Q: The target is an HTH-type transcriptional regulator from Bacillaceae: MGTTKKELIMQEIMIEFSKTVEMFGLTPLEARLFSFLYLSEKPLTLDDMSDALGKSKTSMSTNIRSLLELNLVTRVWKKGVRKDLYEANSQLFKAFMNFYLKNWIDQANQQKNSLEEIEKNIKRAKNNEELTALKEGLKHIIGFHRQLEETYKELNQD

The starting design is a 66-residue minibinder: SIIEAFRKQFERFAKHMGRFFDFLYKRVEETGDEELRKLYEKFVREFEEFLAEFRRLKEKLKKKAQ

In silico complex, binder last:
Amino acid sequence: MGTTKKELIMQEIMIEFSKTVEMFGLTPLEARLFSFLYLSEKPLTLDDMSDALGKSKTSMSTNIRSLLELNLVTRVWKKGVRKDLYEANSQLFKAFMNFYLKNWIDQANQQKNSLEEIEKNIKRAKNNEELTALKEGLKHIIGFHRQLEETYKELNQD
Amino acid sequence: SIIEAFRKQFERFAKHMGRFFDFLYKRVEETGDEELRKLYEKFVREFEEFLAEFRRLKEKLKKKAQ
């Protein structure tokens, strides 16, 4: 296989993989940036990303920050290199599970916060026994959140 | 329930990963490229390990829902 044909096939692979990555709620550009970094298998600068994706360096900076927050990308320090370097998490599916669980943990925390506000109003009414079903709902959500946290920690300990 | 929604969303992801594996394997067959073959094998191996961990999570959550 020639180098040019292999490069075209790698572009096809990147595009197809990015469609799956979008399923985690990433924008199309975030997904393409992650897929490019993952398949590159080396640390890259914002200029490298800008050149490869045909987008501004500012756009790459914005999108890479989203990926950093989700632990899909890490910042790399290299002695003697002025520019910031970034690389995709090398354990692909561990990164996907962490991303997936983080979204569910955030949603569970939002539900917990909403129920805690309702609980404050109930305590103001001073009749907690009549609200046993709501208290049991809180216990269930907290338990689910704890289980997700435990799984997240287990995946990250390797 | 939150647990059922979590399971359904993950199953959709696994289905899409399967389609990606089929696409990648087809390219390996068409080219005979050893680097693509190693990439395919890496994806499949890591995904199978991940599925085992997800099955453990699913069983834990199912027991707590009962």

Where do they meet?

A: The binder's first helix runs from target W104 and F144, past M23 and F24, to I13 and I9. Its second helix covers target Y38, F93 and M97. The site is largely hydrophobic, edged with salt bridges. All structures and outcomes here are computed predictions, plausible but unconfirmed by measurement.

Q: With that as the working design, what do the binder changes R27Y, K42S and K64Q do?

A: They are computed to be unfavorable. The salt bridge to target E12 becomes a hydrogen bond, and the one to E41 disappears. Binder Q64 adds a hydrogen bond to target Q147, apparently too little to replace the charge pairing.

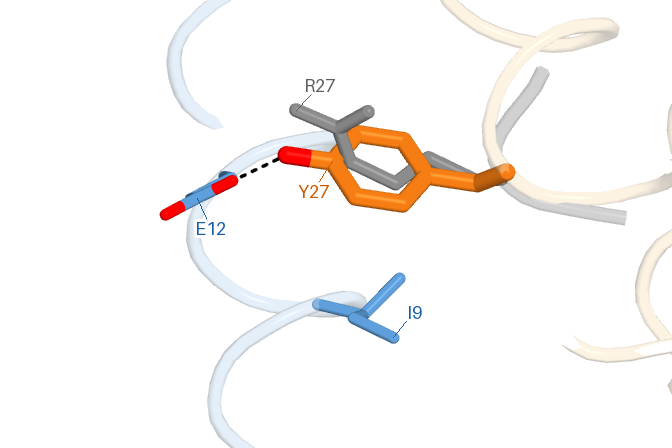
R27Y beside target I9 and E12, with the old side chain gray, the new one orange and target residues blue. Throughout, dashed lines are the polar contacts of just the one model drawn; a bond that most other predictions lack is treated as absent in the text.

Q: What about I3V with F20Y?

A: This variant is computed to be strongly unfavorable, with no reliable placement on the target. Binder I3 ordinarily touches target F144, while F20 lies against target I13, E16 and F17. Burying a tyrosine hydroxyl there may be costly, though the shorter valine could contribute.

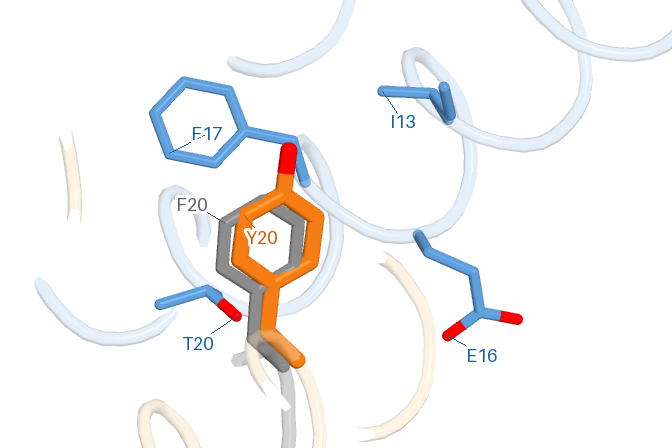
F20Y with target I13, E16, F17 and T20.

Q: And H16E with F20P?

A: The pair is computed to be very unfavorable, leaving the binding arrangement uncertain. Proline removes the ring and probably disrupts the first helix. Glutamate also puts a charge where histidine meets the nonpolar target M23.

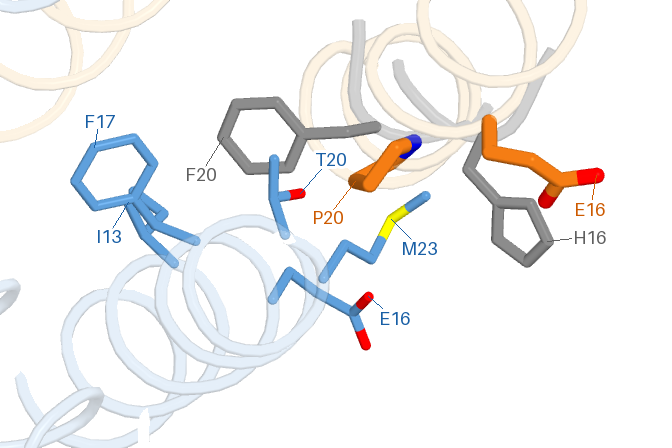
F20P and H16E near target I13, E16, F17, T20 and M23.

Q: How do Q9N and H16F fare?

A: They are computed to be unfavorable. Binder F16 reaches target T20 as well as M23, but the shorter N9 loses the hydrogen bond to target W104 while still touching Y100. That loss may outweigh the added contact.

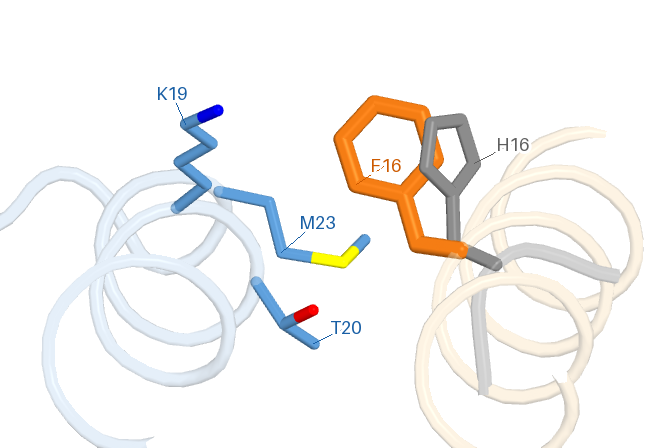
H16F beside target K19, T20 and M23.

Q: What happens with F23M and R27P?

A: The computed effect is highly unfavorable, and no dependable complex emerges. In the working design, binder F23 covers target E12, I13 and E16, and binder R27 pairs with that same E12. Proline cannot supply the charge and lacks the backbone hydrogen a helix needs, making it the likelier culprit.

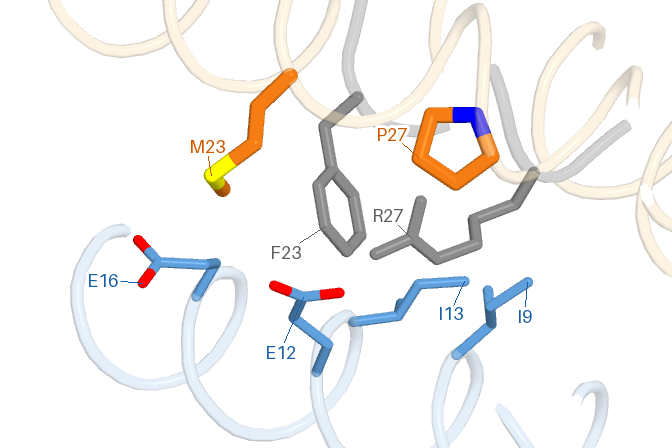
F23M and R27P with target I9, E12, I13 and E16.

Q: What of I2L with F23L?

A: This variant is computed to be favorable and becomes the working design. Where isoleucine touches target W104 and F144, binder L2 meets target W104, Q107, A108 and Q111, with a backbone hydrogen bond to W104. Binder L23 keeps target E12 and E16 but loses I13. Leucine's different branching may suit position 2, although the changes are not separated.

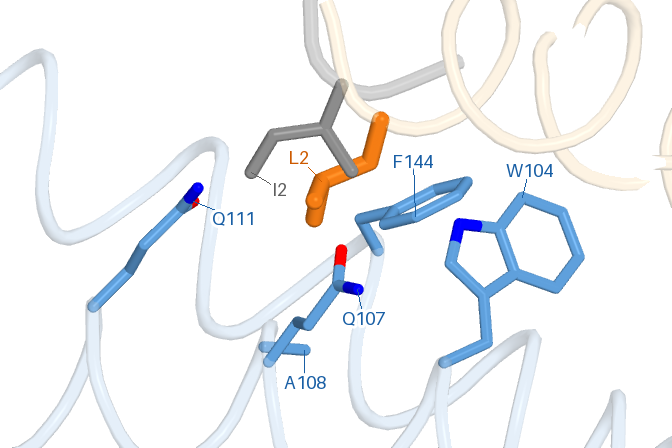
I2L among target W104, Q107, A108, Q111 and F144.

Q: How does R19E with F20N compare?

A: It is computed to be sharply unfavorable, with the binder's position unresolved. Binder R19 forms a salt bridge with target E16, so reversing its charge probably brings repulsion. Asparagine meanwhile offers a small polar group to the hydrophobic target I13 and F17.

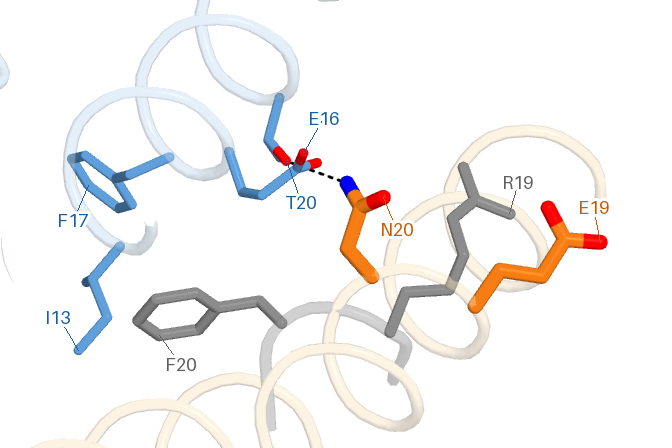
F20N and R19E near target I13, E16, F17 and T20.

Q: And F6I with F20I?

A: These are computed to be unfavorable. Binder I6 still meets target W104, but I20 no longer reaches target I13. Binder L2 also loses its hydrogen bond, and I3 its contact with target F144. Hydrophobic character without a ring's reach may be insufficient.

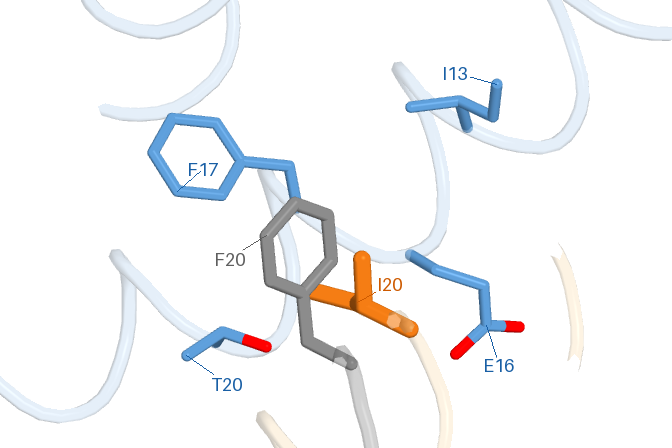
F20I beside target I13, E16, F17 and T20.

Q: What do F6L, D33E and F43H do together?

A: The combination is computed to be strongly unfavorable and yields no trustworthy arrangement. Beforehand, binder F6 touches target W104, D33 pairs with target K6, and F43 nestles among target F17, Y38, L39 and F93. Polar histidine plausibly suits that cluster poorly, but any of the changes could matter.

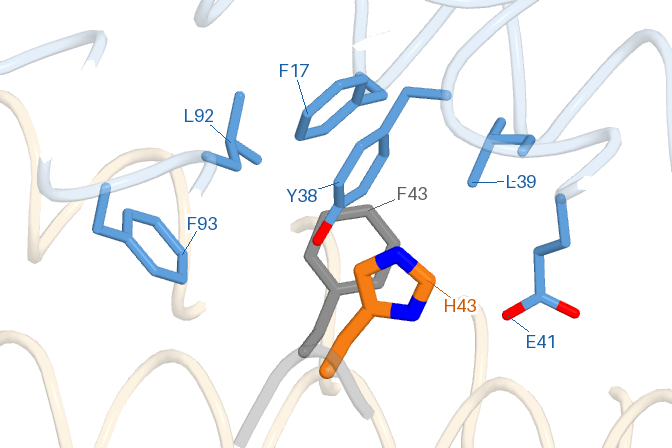
F43H among target F17, Y38, L39, E41, L92 and F93.

Q: What about I3E and E46I?

A: The computed result is unfavorable. Binder E3 leaves target F144 and only grazes W104. Binder I46 meets target L92, giving up glutamate's hydrogen bond to Y38 and contact with F93. Binder F13, M17 and F47 also lose target F93, suggesting a looser core.

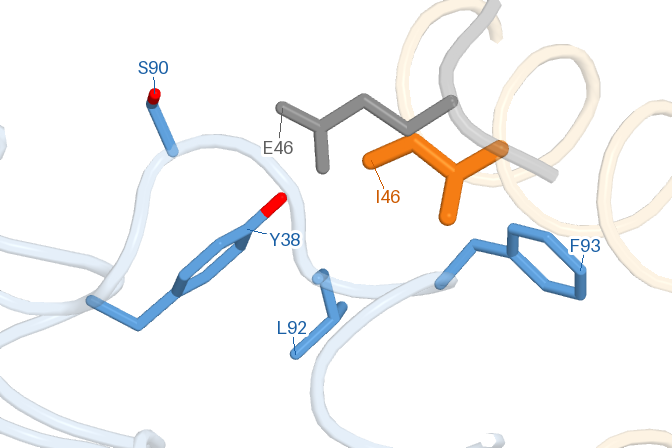
E46I with target Y38, S90, L92 and F93.

Q: And L23Y with K42H?

A: That pair is computed to be unfavorable. Binder Y23 trades target E12 for I13, while H42 replaces the salt bridge to target E41 with a hydrogen bond to Y38. Farther away, binder L2 and I3 lose target W104 and F144, respectively. Both these losses and the missing charge pair may count.

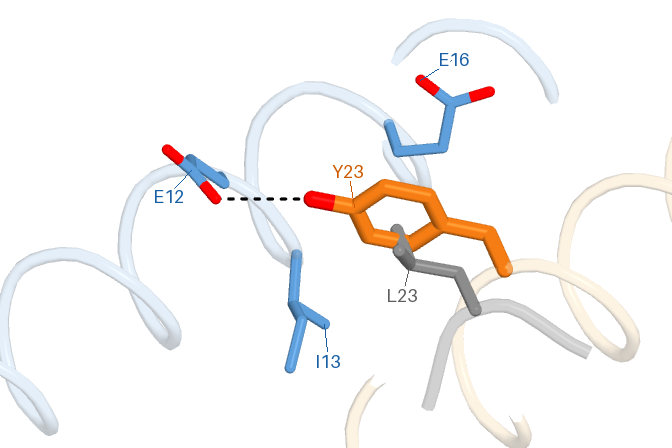
L23Y beside target E12, I13 and E16.

Q: How do H16Q and F21L fare?

A: They are computed to be favorable, and both enter the working design. Binder Q16 keeps histidine's contacts with target T20 and M23, adds K19, and hydrogen-bonds to target E16 and T20. A flexible amide seems suited to this polar stretch. Binder position 21 has no consistent target contact before or after, so contacts cannot explain any contribution from it.

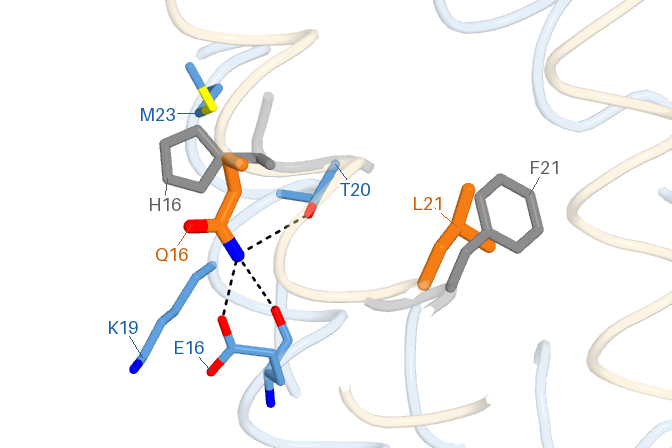
H16Q and F21L, shown with target E16, K19, T20 and M23.

Q: What comes of F13L, L23F and E53I?

A: This set is computed to be favorable and is carried forward whole. Binder L13 keeps target M23 and F24 while releasing T20 and F93, and the restored F23 regains target I13. Where glutamate only brushes target M97 and L155, binder I53 rests on target F93 and M97, plausibly a better match for that oily surface. Binder L2 gains target W104, Q107 and I141, although Q16 loses its hydrogen bonds to target E16. No single change can take the credit.

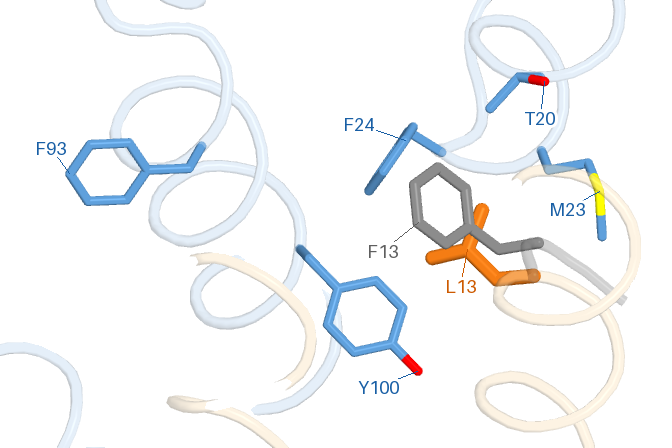
F13L among target T20, M23, F24, F93 and Y100.

Q: What about L2W with R27Y?

A: The variant is computed to be unfavorable. Binder W2 hydrogen-bonds to target Q111 but loses Q107, A108 and I141, perhaps being too bulky to settle as leucine does. Binder Y27 stays against target I9 without the salt bridge to E12.

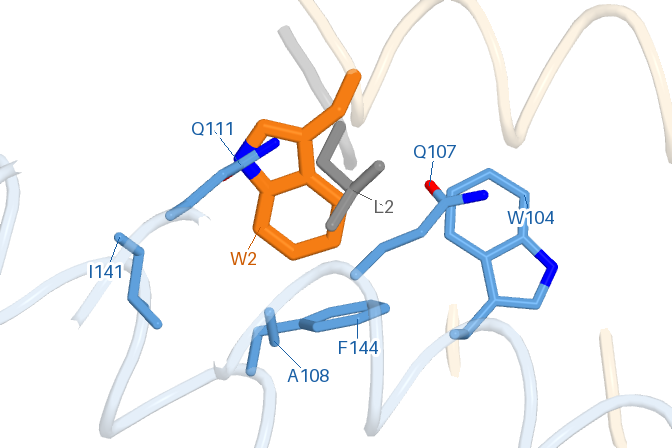
L2W among target W104, Q107, A108, Q111, I141 and F144.

Q: And F20V, F50A and K64S?

A: Together they are computed to be unfavorable. Binder V20 retains target E16 but loses I13 and F17. Binder A50 keeps target F93 and M97 but loses F24 and F96. Serine removes a positive charge near target R146, along with the contact to Q147. Reduced hydrophobic coverage is a likely cause.

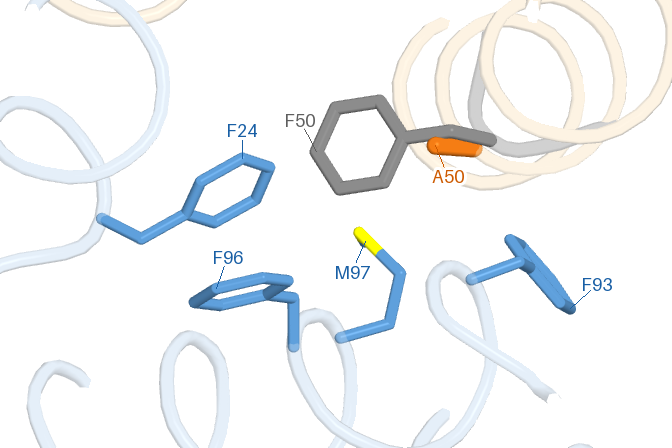
F50A with target F24, F93, F96 and M97.

Q: How do F10Y, R27K and L57F compare?

A: Their computed effect is unfavorable. Binder position 10 still only skims target Y100, and K27 keeps the salt bridge to target E12 while losing I9. Binder F57 exchanges target Q147 for L101, L148, T151 and L155. However, binder L2 loses target Q107 and I141, and F6 loses target F144, so the added bulk may displace neighbors.

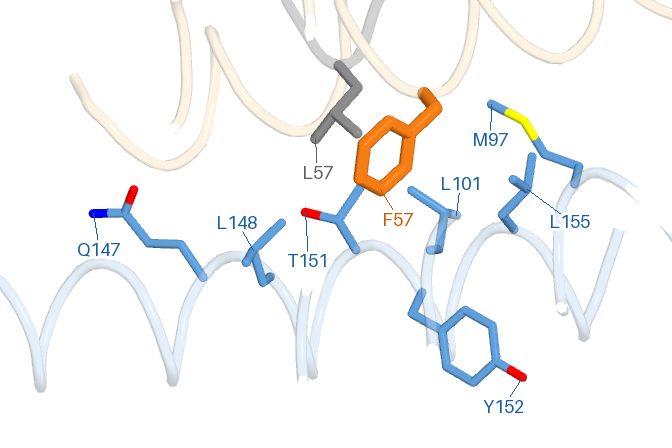
L57F near target L101, Q147, L148, T151 and L155.

Q: What happens with Q16G, F50A and K64S?

A: This variant is computed to be roughly neutral, so the working design stays. Binder G16 loses target K19 and only grazes T20 and M23, while A50 again loses target F24 and F96. Binder S64 sits lightly by target H140 and Q147, and relief of repulsion from R146 might offset the losses. Since F50A and K64S also accompany F20V, the comparison points to valine as that variant's main liability.

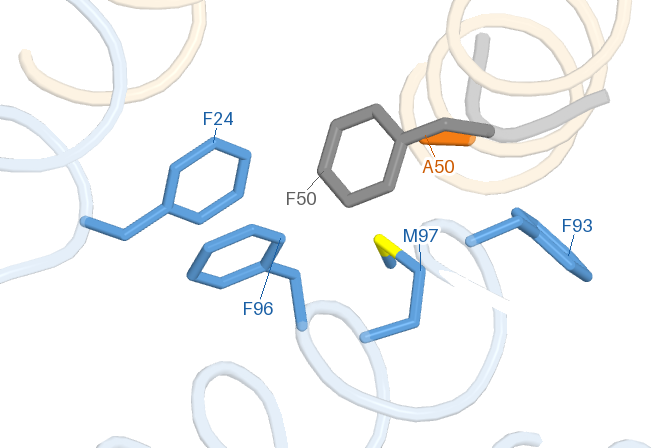
F50A beside target F24, F93, F96 and M97.

Q: Which design comes out best overall?

A: The one carrying I2L, F13L, H16Q, F21L and E53I, with position 23 back to phenylalanine. It is computed to be far more favorable than the start, with a confidently predicted interface: SLIEAFRKQFERLAKQMGRFLDFLYKRVEETGDEELRKLYEKFVREFEEFLAIFRRLKEKLKKKAQ

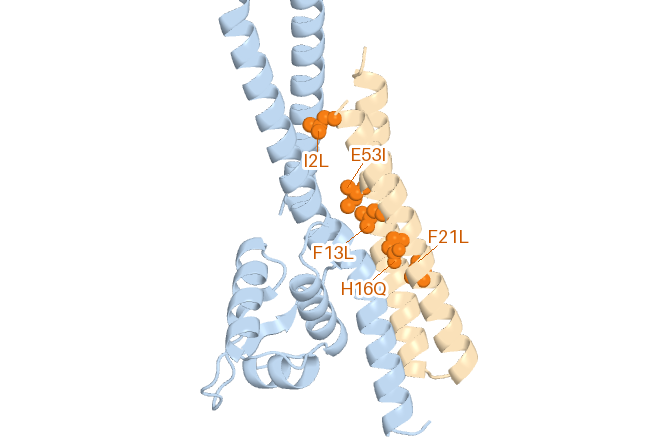
The final complex, with the target pale blue, the binder pale orange and side chains that differ from the start as orange spheres.

Q: What does this target want from a binder?

A: The predictions favor a hydrophobic face spanning two intact helices. Binder position 20 appears to want phenylalanine against target I13 and F17: every replacement fares worse, though always alongside other changes. Binder F43 covers the adjoining cluster around target Y38, while L2, I3 and F6 cover the patch at target W104 and F144. The favored design also has leucine at 13 against target M23 and F24, and isoleucine at 53 against target F93 and M97. The ring at binder position 50 seems more dispensable than its contacts suggest.

Around that face, the predictions favor positive charges at binder positions 27 and 42, opposite target E12 and E41. Glutamine fits at 16 but does not appear essential. They argue against proline in the first helix, polar groups at binder positions 3, 20 and 43, and larger rings at 2 or 57 that may cost neighboring contacts.